# Fitting a helical minibinder to an AraC family regulator

The site on this AraC family transcriptional regulator from Cupriavidus poses a problem of mixed chemistry. Its strands display aromatic rings right beside acidic and basic side chains, so a binder has to cover greasy surface while accommodating charges that prefer water. Here a 92-residue minibinder meets that surface with two helices.

Target sequence: MTEPPARAILYIHTVSGYCPMPLYQSDSILLEAYYFGDDSESLRLPCGSVCVGAGAILVDGIEPRQLQALRWTPDFLSFDAQGTRHRYPVSRPALVGPGQARFALL

Starting binder: GLTPAEQAVVRQNMAQYEQEVEGAQLVFERRVRQIREKGREEAKTIGPAAGKARADRRIASLRRRFDEIFARIPERFAKLGEQRLAEARRQQ

Predicted structure:
């Protein structure tokens, strides 16, 4: 039912809703999907920031039309921040606020 | 040895590595299921043998692509771990 013990301990420490989730400054995300053959799909979307949470990634500064034009379910979300490439296995995106997208973590 | 802060960085990096490997495996399995479902649907038109053969080729190609993805995860996390450890040392 509950998240893994480490994540449960973290939530207990942040009951006030000020969860210490990593917030990254990044100017774009890269979405990738792999289907069959050697073919893949990718889409780079400009953004302002990326927040990596316990079960989801929240991306701010997304142009809604660009995300709505996505015709495939992404497999990975990547972004460059702090001199490092971050990559997460993700699933179905959703617009959850003005310019804000939520990607479920697998 | 490592300080407690440095040990925490190493543990967090390893946990994130393991989560990424598990996530990539789940992605692969999801796409395999989709390929097989499509192959069964196509078999209604092109026949069961042809449908299966097409699905098998697609899965083999997907496996090759995912083998590349899996091979790069340890390399990326080795680099990321070094960078995170160096940053932790600068903070002390």
């Amino acid at each position: 039912m509950t998240e893994p013990p480490a994540r449960a301990i973290l939530y207990i420490h942040t009951v006030s809703g000020y969860c210490p989730m990593p917030l990254y400054q990044s100017d774009s995300i890269l979405l990738e999907a792999y289907y069959f053959g050697d073919d893949s799909e990718s889409l780079r979307l400009p953004c302002g920031s990326v927040c990596v949470g316990a079960g989801a990634i929240l991306v701010d500064g997304i142009e809604p039309r660009q995300l709505q034009a996505l015709r495939w379910t992404p497999d990975f979300l990547s972004f460059d921040a702090q001199g490092t490439r971050h990559r997460y296995p993700v699933s179905r995106p959703a617009l959850v606020g003005p310019g804000q997208a939520r990607f479920a973590l697998l | 040895g490592l300080t407690p802060a440095e040990q925490a960085v190493v543990r967090q990096n390893m946990a994130q590595y393991e989560q990424e490997v598990e996530g990539a495996q789940l992605v692969f399995e999801r796409r395999v299921r989709q390929i097989r479902e499509k192959g069964r649907e196509e078999a209604k038109t092109i026949g069961p043998a042809a449908g299966k053969a097409r699905a098998d080729r697609r899965i083999a190609s997907l496996r090759r692509r995912f083998d590349e993805i899996f091979a790069r995860i340890p390399e990326r996390f080795a680099k990321l771990g070094e960078q995170r450890l160096a940053e932790a040392r600068r903070q002390q």

All structures and outcomes here come from a prediction model, and real binding may differ. Each trial makes one mutation in the template, meaning the best design so far, and is judged against it.

## 1. A24Q

Binder A24, on helix 1, rests its methyl group against target F76. Replacing it with the longer, polar glutamine is computed to be unfavorable, and the starting design remains the template. The variant cannot be placed reliably on the target, so its contacts are unknown, but glutamine may need more room than the ring leaves.

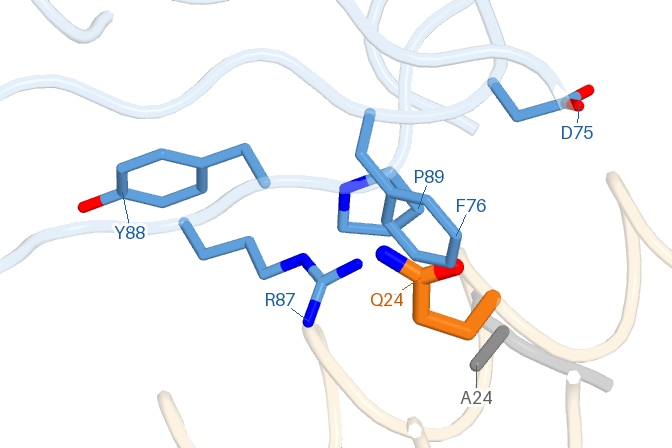
A24Q laid onto the earlier pose near target F76 and P89, with the old side chain gray, the new one orange and target residues blue. These views use one predicted model apiece and draw its polar contacts as dashes; some don't hold up in repeat predictions, and the text doesn't count them.

## 2. G23I

One position earlier, binder G23 only grazes target P89 and L106. Isoleucine, which adds a branched hydrocarbon where there was no side chain, is computed to be unfavorable and is set aside. No trustworthy binding geometry emerges. Possibly the helix passes too close to the target here to accept that bulk.

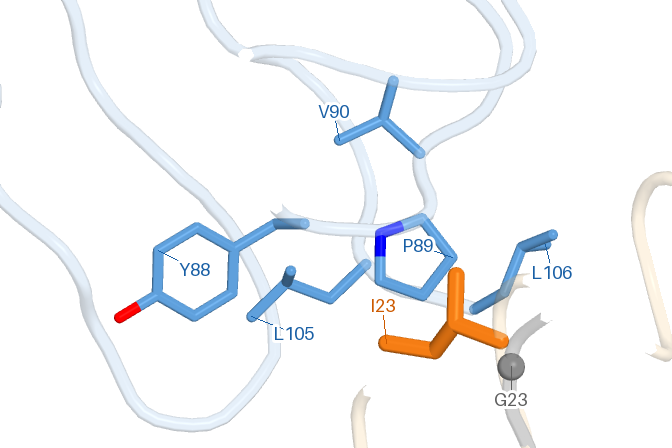
G23I laid onto the earlier pose, with target Y88, P89, V90, L105 and L106.

## 3. A24T

The binder alanine against target F76 now becomes threonine, a short, branched residue with a hydroxyl. This mutation is computed to be favorable, and T24 enters the template. Its partner is still F76, so no new contact explains the gain. A modest increase in volume may fill the space better without requiring the room that glutamine would.

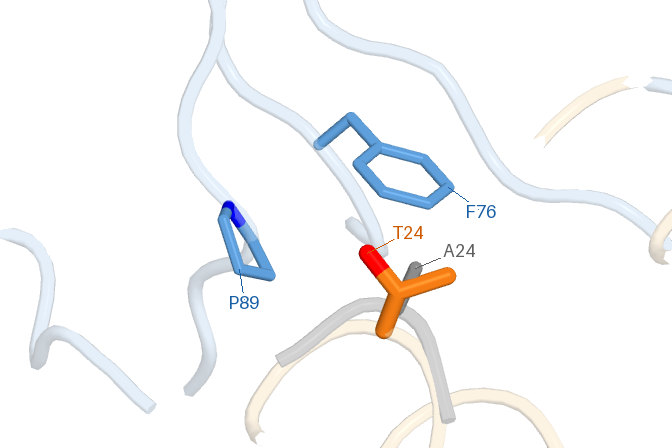
A24T beside target F76 and P89.

## 4. R65A

On helix 2, binder R65 lies against target Y34. Cutting it back to alanine is computed to be about neutral, and the template keeps arginine. A65 gives up the ring and merely brushes target G37. In this background, the arginine contact seems to contribute little on balance.

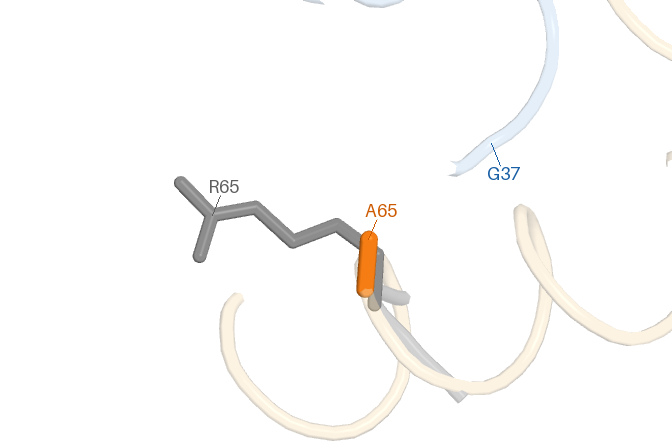
R65A near target G37, with the old binder laid onto the new pose.

## 5. L62V

Binder L62, also on helix 2, makes only glancing contact with target Y34 and G37. The shorter valine is computed to be unfavorable, so leucine stays. V62 does settle against target F36 and G37, but binder F66 loses its contact with target Y34. The local packing may come at the expense of a more valuable aromatic pairing.

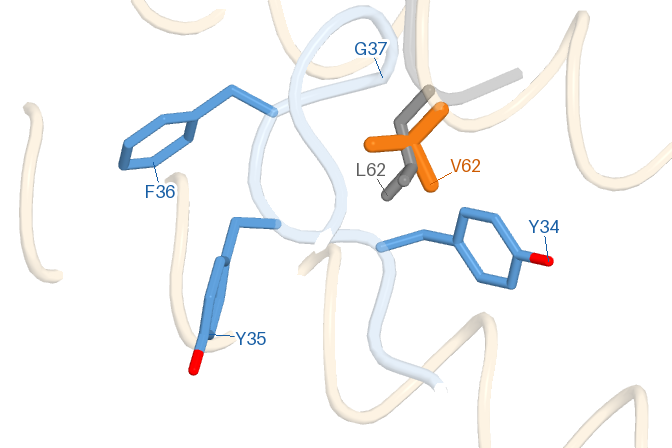
L62V with target Y34, Y35, F36 and G37.

## 6. R76M

Further along helix 2, binder R76 sits at the fringe of target R85 and R87, which share its positive charge. Methionine in its place is computed to be strongly favorable and is carried forward. M76 nestles against target H86 and Y88, and binder E20 gains contact with Y88 too, although binder R30 loses a hydrogen bond to target S91. The likely benefit is twofold: charge repulsion disappears, and a flexible nonpolar chain covers the rings.

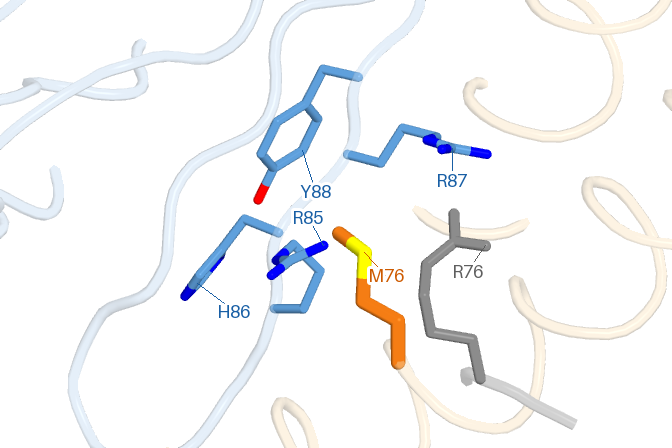
R76M among target R85, H86, R87 and Y88.

## 7. E20Y

Binder E20 leans from helix 1 onto target Y88 and P89. Exchanging this acid for tyrosine is computed to be strongly unfavorable, and glutamate is retained. Y20 contacts target R87, Y88 and P89 and hydrogen bonds to the R87 backbone, yet binder M76 loses both H86 and Y88. The two binder side chains appear to compete for one patch, so a residue that looks well placed alone can cost the interface more than it adds.

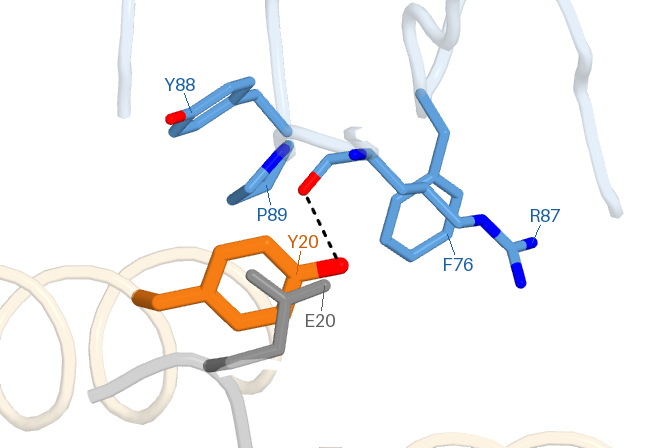
E20Y with target F76, R87, Y88 and P89.

## 8. F66S

The ring of binder F66, on helix 2, spans target Y34 and F76. With a small, polar serine there, the result is computed to be strongly unfavorable, and the template is unchanged. The prediction settles on no dependable arrangement of the complex. Removing the ring probably hollows out a hydrophobic cluster that seats the binder.

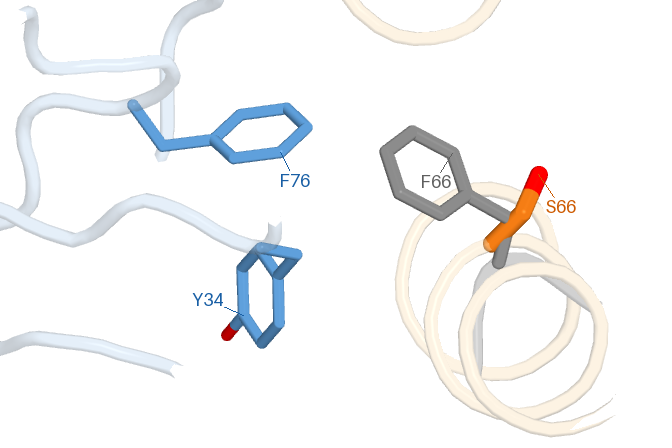
F66S laid onto the earlier pose, beside target Y34 and F76.

## 9. R72D

Binder R72, on helix 2, has no lasting partner on the target. Reversing its charge with aspartate is computed to be favorable, and D72 joins T24 and M76 in the template. The new carboxylate forms a salt bridge with target R87. As at position 76, removing a positive charge near this basic strand plausibly helps, and here an attraction takes its place.

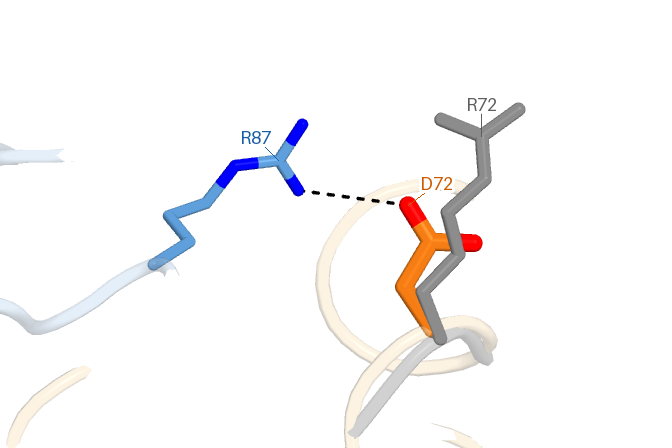
R72D and target R87.

## 10. T24R

Binder T24, in contact with target F76, is changed to the long, charged arginine. The mutation is computed to be strongly unfavorable, so threonine stays. The binder's position becomes too uncertain to read contacts from. Taken with glutamine, this suggests a space suited to short side chains, and nearby target R87 may also repel the added charge.

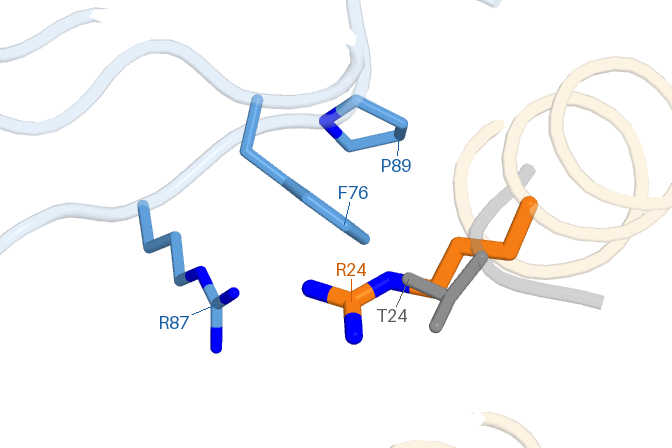
T24R with target F76, R87 and P89.

## 11. Q83S

Toward the end of helix 2, binder Q83 hydrogen bonds to target T84 and the backbone of target Q82. Shortening it to serine is computed to be strongly unfavorable and is not adopted. S83 finds no stable partner. Binder I69 and D72 also lose target R87, and M76 loses Y88, while binder R30 gains a hydrogen bond to the target P74 backbone. Glutamine's reach may pin this end of the helix and so support contacts several turns away.

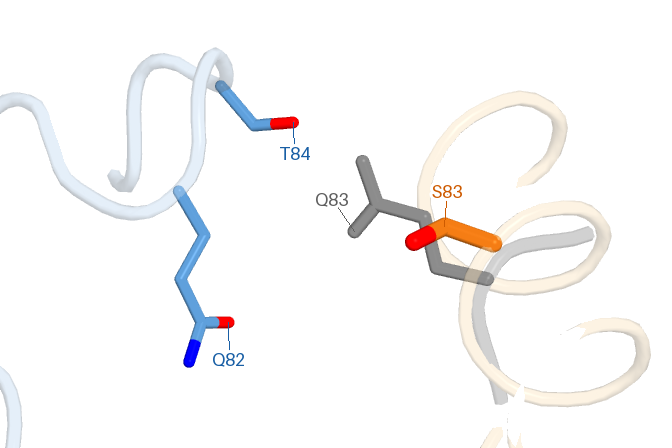
Q83S beside target Q82 and T84.

## 12. R65Q

In the current template, binder R65 lies along target Y34 and hydrogen bonds to the backbone of target G37. Glutamine here is computed to be strongly unfavorable, leaving arginine in place. Q65 only skims target Y34, G37 and D38, while binder S61 parts from G37 and binder K79 from target T84.

Lost length cannot be the whole explanation, since alanine is about neutral in trial 4. Arginine may matter more in this template, where it makes the backbone bond, or glutamine may carry a penalty of its own. The contacts do not decide between these readings.

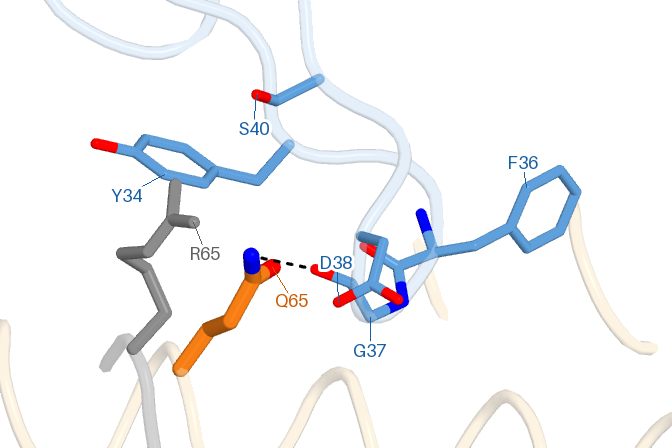
R65Q with target Y34, F36, G37, D38 and S40.

## 13. M76L

Binder M76 now lies across target H86, R87 and Y88. Leucine, similarly nonpolar but branched, is computed to be unfavorable, and methionine is kept. L76 meets target R85 and R87 and misses the rings. Binder I69 trades its packing against R87 for a hydrogen bond from its own backbone, while binder R31 and K79 lose target Y34 and T84, respectively. Shape seems to matter here as well as hydrophobicity.

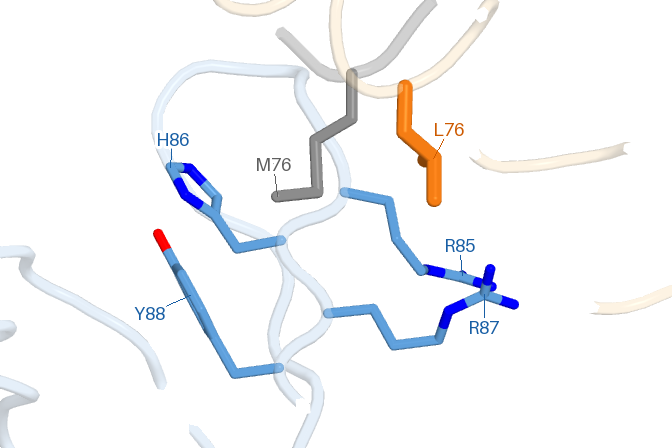
M76L among target R85, H86, R87 and Y88.

## 14. L62Y

Binder L62, still just within reach of target Y34 and G37, is enlarged to tyrosine. This is computed to be strongly unfavorable, and the template keeps leucine. Y62 presses against target Y34, Y35 and F36 and hydrogen bonds to the Y34 backbone, but the whole binder shifts. Its E20 leaves target Y88 and P89 for a salt bridge with R87, and its R31 loses Y34, while its L26 and V27 pick up target L106 and P89, respectively. As with valine, closer contact at this position appears to disturb a better arrangement elsewhere.

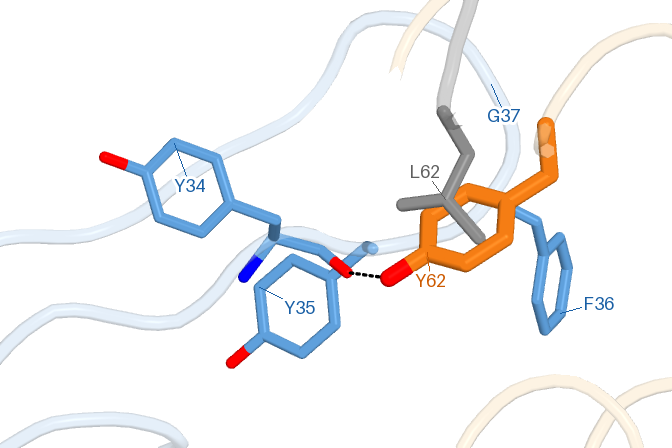
L62Y with target Y34, Y35, F36 and G37.

## 15. M76Q

The binder methionine covering target H86, R87 and Y88 becomes glutamine, similar in length but tipped with an amide. The exchange is computed to be strongly unfavorable and is dropped. Q76 keeps only a faint contact with R87. Binder E20 loses target Y88, binder K79 loses target T84, and binder Q83 loses its bond to the target Q82 backbone. Length alone seems insufficient, probably because an amide is costly to take out of water.

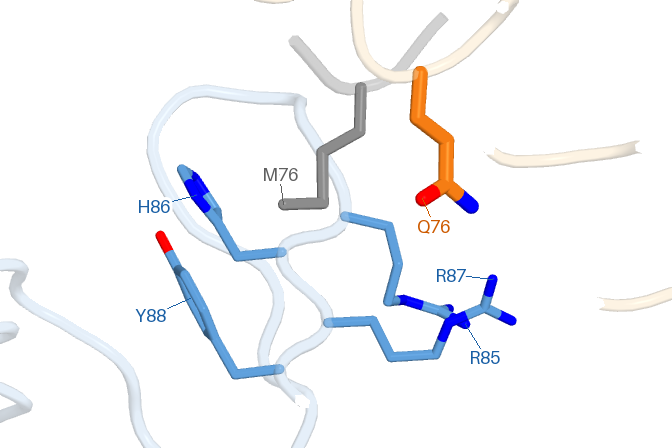
M76Q near target R85, H86, R87 and Y88.

## 16. M76A

Alanine trims binder M76 to a methyl group, removing the chain that reaches target H86, R87 and Y88. The truncation is computed to be strongly unfavorable, so M76 remains. A76 holds no persistent contact, binder E20 loses Y88, and binder I69 and D72 lose R87. A new hydrogen bond from binder Q16 to target Y88 does not compensate. This suggests that methionine contributes packing of its own, beyond removing the original arginine's charge.

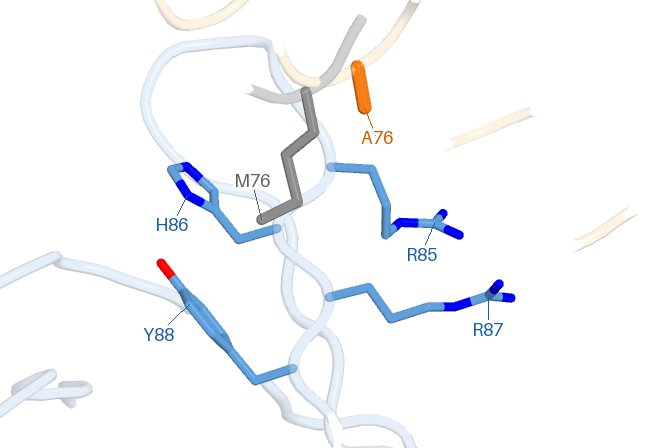
M76A with target R85, H86, R87 and Y88.

## What this target wants from a binder

The best design overall carries A24T, R72D and M76. Together, the mutations A24T, R76M and R72D are computed to be strongly favorable relative to the start, and the interface is predicted with confidence.

Final binder: GLTPAEQAVVRQNMAQYEQEVEGTQLVFERRVRQIREKGREEAKTIGPAAGKARADRRIASLRRRFDEIFADIPEMFAKLGEQRLAEARRQQ

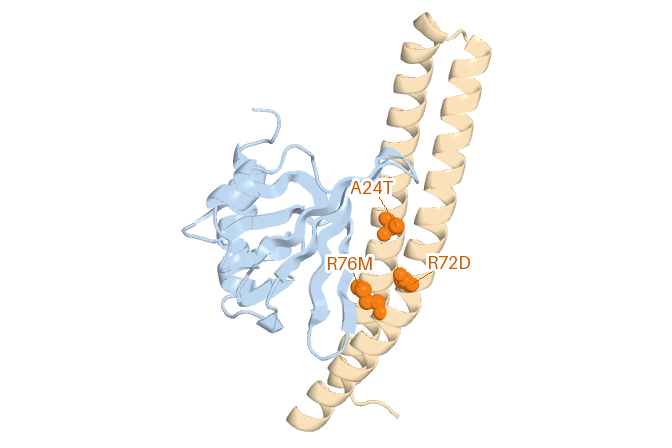
The whole final complex, with the target pale blue, the binder pale orange and side chains that differ from the start as orange spheres.

The predictions favor a closely fitted hydrophobic center over target Y34 and F76, supplied by binder F66 and I69, with a short side chain such as threonine at position 24. Beside it, binder R30 and R31 pair with target D75, and binder I35, K38 and R58 cover target F36, although no mutation tests those roles.

Along the target strand from T84 to Y88, they favor a long, unbranched, nonpolar residue at binder position 76, an acid at 72 facing target R87, and a hydrogen-bonding side chain with glutamine's reach at 83. Binder E20, G23 and L62 fare better than the replacements tried, and arginine remains the safest choice at 65, though alanine is tolerated in an earlier template.

They disfavor positive charge opposite the target's arginines, bulk at binder position 23, long side chains at 24, glutamine at 65, and small or polar residues at 66 and 76. They also disfavor tyrosine at 20 or 62, where new local contacts come with the loss of established ones across the interface.